Antibody Fv variants against a bacterial CSD domain-containing protein

The target is a bacterial cold-shock domain (CSD)-containing protein: MLGKVKWFSKQKGYGFIEGDHGQDIFVHFSSIMGDGFRTLEEGQGVEFDIVQGPRGDQASNVQAR

The starting Fv, numbered sequentially along each chain: VH: EVQLVQSGAEVKKPGASVKVSCKASGYTFTDYNMHWVRQAPGQGLEWIGGILPFFGVAYYRRKFQGRVTMTADTSTSTVYMELSSLRSEDTAVYYCARVLGPITSPLDYFAYWGQGTLVTVSS VL: DVQVTQSPSSLSASVGDRVTITCRSSQSLLDDDGDNSLSWYLHKPGKAPQLLIYDASNRASGVPDRFSGSGSGTDFTLTISSLQPEDFATYYCLQTFMPVQTFGQGTKVEIK

Backbone model:
Amino acid sequence: MLGKVKWFSKQKGYGFIEGDHGQDIFVHFSSIMGDGFRTLEEGQGVEFDIVQGPRGDQASNVQAR
Amino acid sequence: EVQLVQSGAEVKKPGASVKVSCKASGYTFTDYNMHWVRQAPGQGLEWIGGILPFFGVAYYRRKFQGRVTMTADTSTSTVYMELSSLRSEDTAVYYCARVLGPITSPLDYFAYWGQGTLVTVSS
Amino acid sequence: DVQVTQSPSSLSASVGDRVTITCRSSQSLLDDDGDNSLSWYLHKPGKAPQLLIYDASNRASGVPDRFSGSGSGTDFTLTISSLQPEDFATYYCLQTFMPVQTFGQGTKVEIK
Repeated sequence: MLGKVKWFSKQKGYGFIEGDHGQDIFVHFSSIMGDGFRTLEEGQGVEFDIVQGPRGDQASNVQAR
Repeated sequence: EVQLVQSGAEVKKPGASVKVSCKASGYTFTDYNMHWVRQAPGQGLEWIGGILPFFGVAYYRRKFQGRVTMTADTSTSTVYMELSSLRSEDTAVYYCARVLGPITSPLDYFAYWGQGTLVTVSS
Repeated sequence: DVQVTQSPSSLSASVGDRVTITCRSSQSLLDDDGDNSLSWYLHKPGKAPQLLIYDASNRASGVPDRFSGSGSGTDFTLTISSLQPEDFATYYCLQTFMPVQTFGQGTKVEIK
């Protein structure tokens, strides 16, 4: 799935991705793929999978595009 | 009144596991993140990891990755920390701590603390 | 990883003395909003730690005004303007600039 980072807090390690239909999808830094780059920037394009969390959909395997 | 009440002291042998509980009251449990901190005898405070009960996500300091699991039970407002493959170096007082502000706030400072749980690992 | 280093490791002081403790970070703790992600804690044997200062300079609720925090970026100071008998404790700084958090090694304050 493709989306754009709505906001991400480097201090808290989480934020939200805006999906293709405008939905907010939770992302935690532990779900960001890669070694050494585990943060996201507002407006950054991303590719990710959706998994079910206790409060709805959450991002997994998040990669910067 | 915010209260964090931890389970009682534990004595374990090397190689065992321990599960410490932290029951929260006086606030909306899922609105705030919880952390675990320990102090070994003669040592300083050491952050172990944190849990976001609202999202069901936990994360840990690298040295504990693979040996620690943090979980939250929203029905009982309780956070658990389980530490496996115990060593004598894991002898410490373990604290749960709640952050000052809710998950929407940058105030991630440890404002409320449990009473501590002594875990002793002896051969 | 962000490292924080406290100085001194221990000190001895008399009641009424001004005490200063420093905390130095391996990188700036100043966020995009202009807040420094550093806090100070007091810890006494047999008791839970207590939050003293958050965001480098804000006193937590119920903390006496003899405790103050200052600094920005990489260098931070906790000051006790007039040491009291109950201030005998170990003091810790904590960085929360990154999700993986780091305490300083502690400063033990002993009363002469």

All structures and effects described here are predictions, and none rests on a binding measurement.

1. Light-chain F97Y, in CDR-L3, ranks about level with the starting design, which remains the incumbent. The phenylalanine only grazes target K10 and Q11, and the tyrosine does the same, so the added hydroxyl appears to find no useful partner.

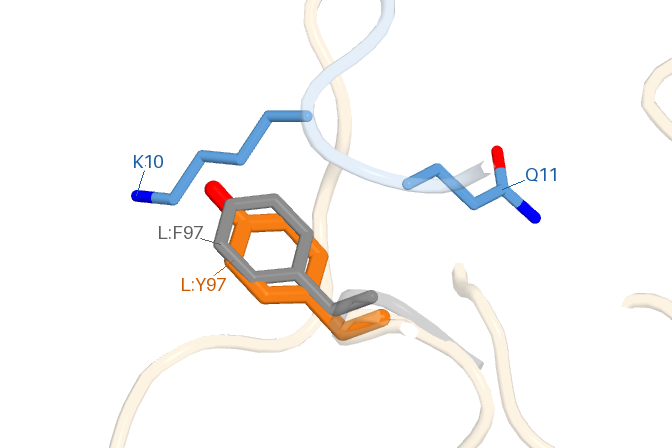
Light-chain F97Y beside target K10 and Q11, with the old side chain in gray, the new one in orange and target residues in blue. The close-ups each come from a single predicted structure, whose polar contacts are dashed; the text counts only contacts that most of the models share.

2. With heavy-chain S105W (CDR-H3) and light-chain D31H (CDR-L1), predicted affinity falls. In the incumbent, the serine has a backbone hydrogen bond to target K12 and the aspartate brushes target Q11. The variant cannot be placed reliably and is dropped. Tryptophan may be too bulky here, but its effect cannot be separated from that of the histidine.

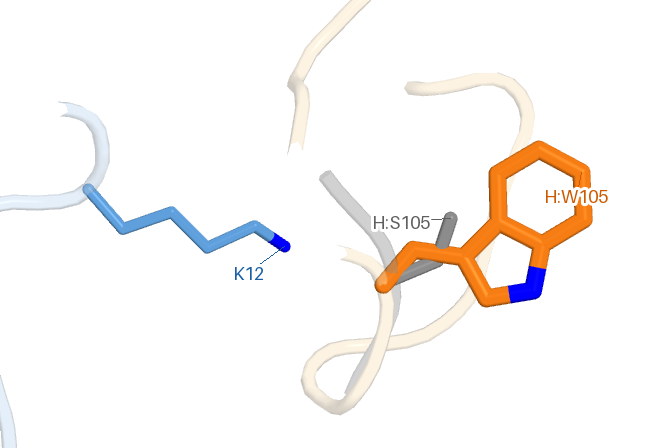
Heavy-chain S105W beside target K12.

3. Heavy-chain D108S, in CDR-H3, leaves the ranking essentially unchanged and is not kept. The aspartate lies against target K12 and forms a salt bridge with it, whereas serine makes no lasting contact. The charge pair therefore seems to contribute little, as is common for salt bridges that compete with water.

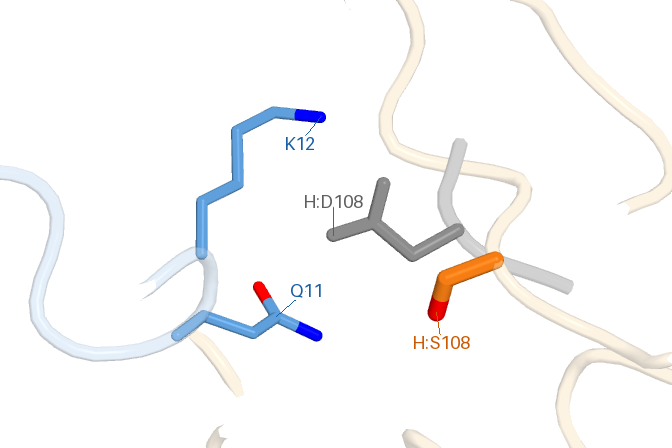
Heavy-chain D108S with target Q11 and K12.

4. Heavy-chain D108N together with light-chain D31P also has little effect on predicted affinity, and the incumbent stays. Asparagine gives up the salt bridge to target K12 and merely skims target Q11, while proline loses the light-chain aspartate's faint contact with that glutamine. Neither acidic side chain appears essential.

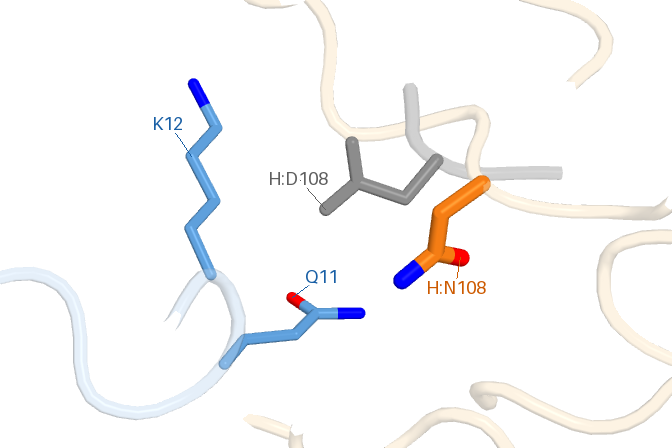
Heavy-chain D108N with target Q11 and K12.

5. Heavy-chain D108G ranks worse and is discarded. No dependable pose emerges, so contacts cannot explain the result. Because serine and asparagine both forgo the salt bridge to target K12 without evident cost, a likelier cause is that glycine at this position makes CDR-H3 too flexible.

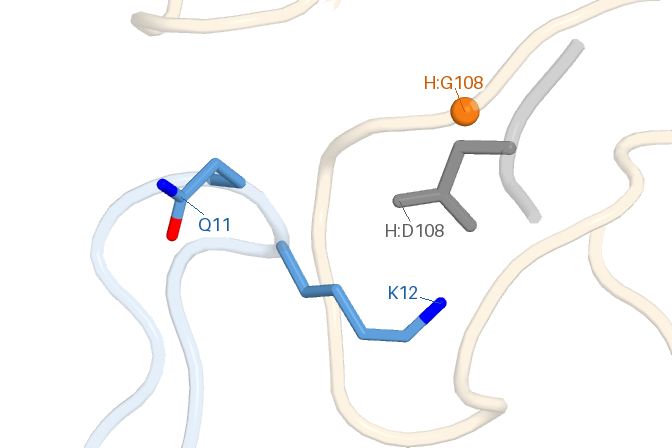
Heavy-chain D108G laid onto the earlier design's pose, with target Q11 and K12.

6. Predicted affinity holds steady with heavy-chain T30P in CDR-H1, and the incumbent is retained. The threonine's hydrogen bond to target R55 gives way to a glancing contact, and light-chain P99 no longer rests on target G13. Both interactions seem dispensable in this setting.

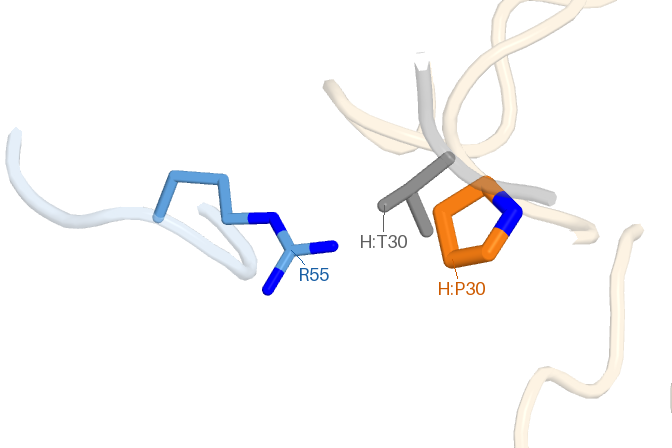
Heavy-chain T30P next to target R55.

7. The modelled interface deteriorates sharply with heavy-chain F55M in CDR-H2, which is rejected. The phenylalanine sits against target F16 and F26 and has a backbone hydrogen bond to target Q58; with methionine, the binding geometry becomes uncertain. Methionine is hydrophobic but flexible and lacks a flat face, suggesting that this aromatic patch needs a ring opposite it.

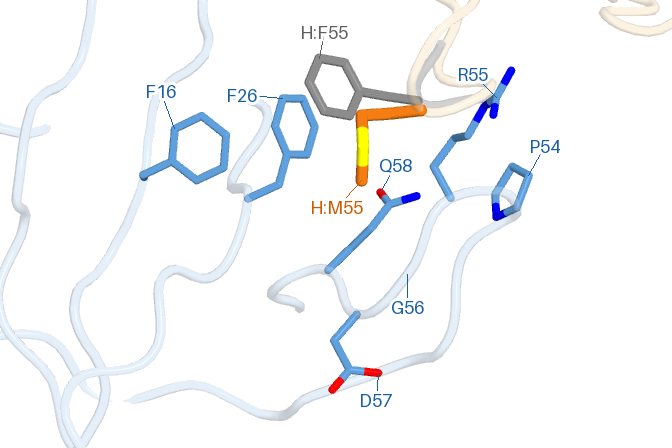
Heavy-chain F55M among target residues including F16, F26, R55 and Q58.

8. Light-chain P99M, in CDR-L3, lowers predicted affinity and is set aside. The proline nestles among target Q11, K12, G13 and F29, whereas the methionine variant has no well-defined placement. Proline's compact ring probably both fits this site and restrains the loop, which a long, mobile side chain would do poorly.

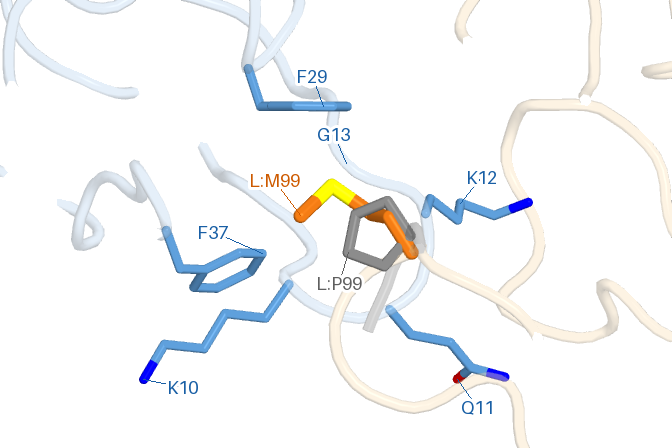
Light-chain P99M with target K10, Q11, K12, G13, F29 and F37.

9. Heavy-chain T104G, in CDR-H3, ranks better and becomes the incumbent. Threonine has no persistent target contact, but glycine makes a backbone hydrogen bond to target Y14. Heavy-chain I103 loses its own backbone bond to that tyrosine, and light-chain P99 loses its packing against target G13. Since one hydrogen bond replaces another, the gain may come from a more comfortable backbone conformation open to glycine.

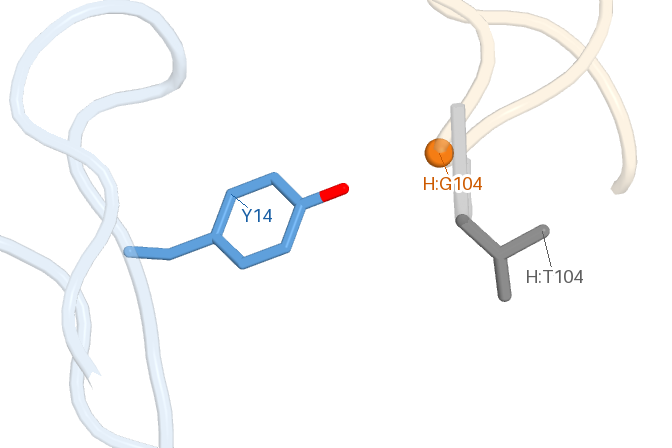
Heavy-chain T104G beside target Y14.

10. Predicted affinity falls steeply when heavy-chain F54L and G56E are combined in CDR-H2, and neither is kept. Leucine still lies against target R55 but lacks the backbone hydrogen bond seen with phenylalanine. Glutamate presses on target P54, which glycine hardly reaches. Added packing of heavy-chain I103 on target Y14 and light-chain P99 on target K12 does not compensate. The lost bond or strain from replacing a loop glycine could be responsible; this round cannot distinguish them.

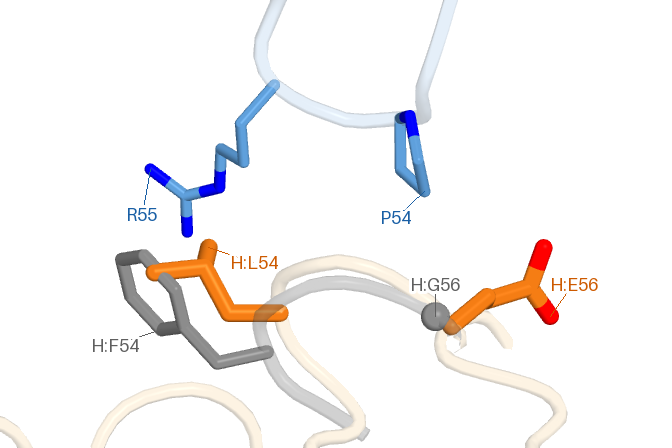
Heavy-chain F54L and G56E with target P54 and R55.

11. The pair heavy-chain I103P and light-chain D31I ranks worse, leaving the incumbent in place. Proline turns a marginal contact with target Y14 into a backbone hydrogen bond, and the new isoleucine packs against target Q11, which the aspartate only brushes. Heavy-chain L107 also gains packing on target Q11, as do heavy-chain D108 and light-chain P99 on target K12. These added contacts do not explain the decline.

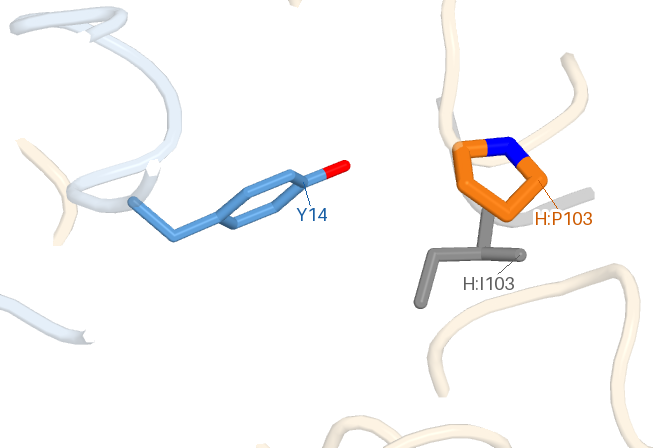
Heavy-chain I103P beside target Y14.

12. With light-chain M98N and V100L in CDR-L3, the modelled interface improves, and both substitutions are carried forward. Asparagine maintains the methionine's contact with target F37. Leucine reaches target F29, G36 and F37, where valine has no stable contact, and light-chain P99 regains packing on target K12 and G13. Better coverage of the two target phenylalanines by the longer side chain is a plausible cause, although neither substitution is tested alone.

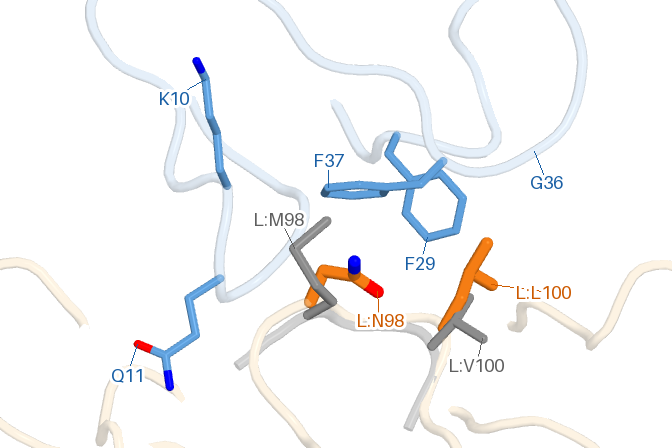
Light-chain M98N and V100L with target K10, Q11, F29, G36 and F37.

13. Light-chain D31E and T96S together rank on a par with the incumbent and are not adopted. The longer glutamate settles against target Q11, while serine in CDR-L3 loses the threonine's slight contact with it. Light-chain S37 also loses its hydrogen bond to this glutamine, so small gains and losses may cancel.

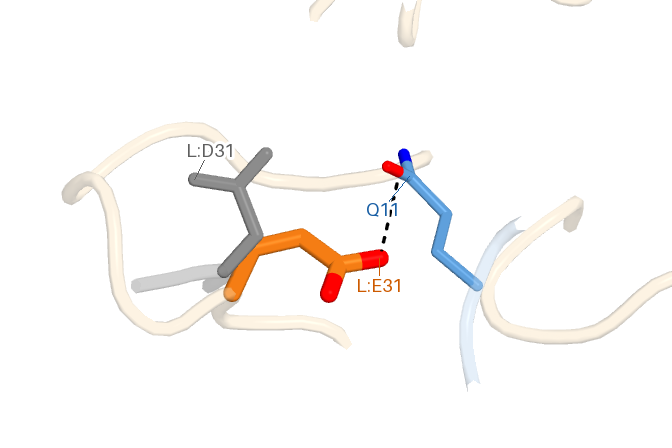
Light-chain D31E next to target Q11.

14. Predicted affinity rises with heavy-chain F55Y and I103L, giving a new incumbent. Tyrosine preserves the phenylalanine's packing on target F26 and its backbone hydrogen bond to target Q58. Leucine lies against target Y14, which isoleucine only skims. Moving the side-chain branch farther from the backbone may improve the fit to that ring, but the benefit could come from either substitution or both.

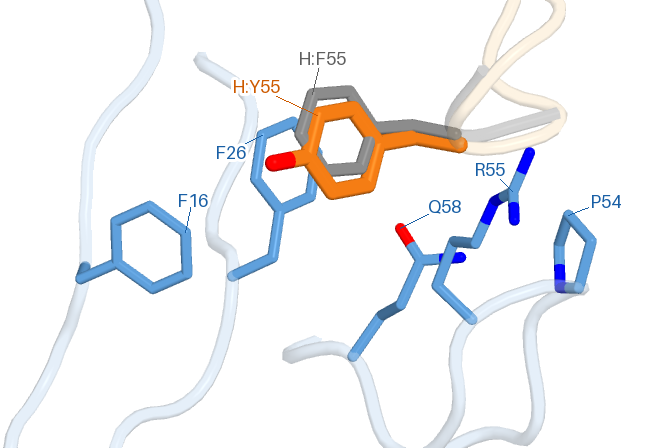
Heavy-chain F55Y with target F16, F26, P54, R55 and Q58.

15. Heavy-chain G56I and Y59N, both in CDR-H2, rank far worse as a pair and are dropped. Isoleucine makes fuller contact with target P54 than glycine does, and heavy-chain V57 gains packing on target F26. However, the tyrosine spans target H28 and F29, and asparagine retains only the latter. Losing the ring may be costly, as may replacing the glycine, a feature shared with round 10.

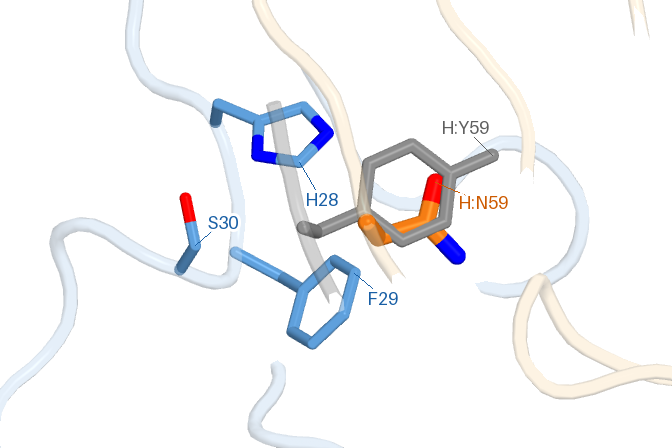
Heavy-chain Y59N with target H28, F29 and S30.

16. Heavy-chain Y55N causes a large fall in predicted affinity, and the incumbent stands. Asparagine keeps the contact with target F26 and the backbone hydrogen bond to target Q58, and adds packing on target R55. Target Y14, however, loses both its packing with heavy-chain L103 and its backbone bond with heavy-chain G104. Taken with round 7, this suggests that an aromatic ring here helps seat the heavy chain, including CDR-H3.

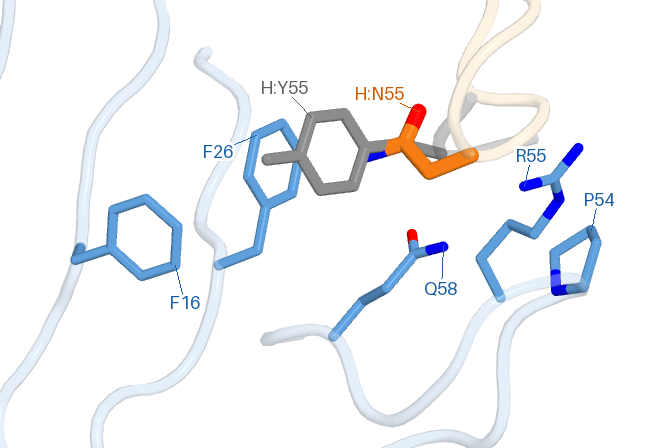
Heavy-chain Y55N with target F16, F26, P54, R55 and Q58.

The best design overall is that of round 14, carrying heavy-chain F55Y, I103L and T104G and light-chain M98N and V100L. It ranks far better than the start, and its interface is predicted with confidence.

Its sequence is: VH: EVQLVQSGAEVKKPGASVKVSCKASGYTFTDYNMHWVRQAPGQGLEWIGGILPFYGVAYYRRKFQGRVTMTADTSTSTVYMELSSLRSEDTAVYYCARVLGPLGSPLDYFAYWGQGTLVTVSS VL: DVQVTQSPSSLSASVGDRVTITCRSSQSLLDDDGDNSLSWYLHKPGKAPQLLIYDASNRASGVPDRFSGSGSGTDFTLTISSLQPEDFATYYCLQTFNPLQTFGQGTKVEIK

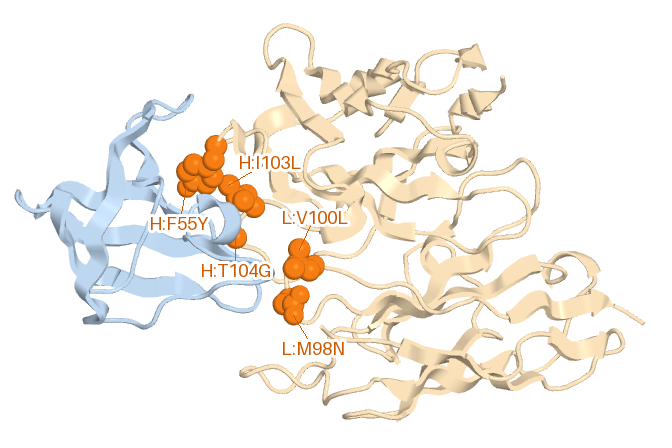
The whole final complex, with the target in pale blue, the binder in pale orange and side chains that differ from the start as orange spheres.

Against this target, the predictions favor covering exposed aromatic residues with rings and well-fitted aliphatic side chains, supported by backbone hydrogen bonds. In CDR-H2, the clearest preference is for tyrosine or phenylalanine at heavy-chain position 55, opposite target F26. Around it, heavy-chain L52, V57 and Y59 share target H28, with the leucine also reaching target Y14 and the tyrosine target F29, while heavy-chain F54 engages target R55.

In CDR-H3, the favored arrangement is glycine at heavy-chain position 104, with backbone bonds to target K12 and Y14, beside heavy-chain L103 on target Y14. In CDR-L3, it is proline at light-chain position 99, flanked by light-chain N98 and L100, together covering target F29 and F37. Support for these two leucines and the asparagine comes only from paired substitutions. Light-chain S37 adds a hydrogen bond to target Q11.

The predictions disfavor non-aromatic residues at heavy-chain position 55, methionine at light-chain position 99 and glycine at heavy-chain position 108. Paired rounds also argue, less directly, against replacing heavy-chain F54, G56 or Y59, or introducing heavy-chain P103 or W105. The salt bridge to target K12 appears optional, and extra packing on target Q11 brings no evident predicted benefit.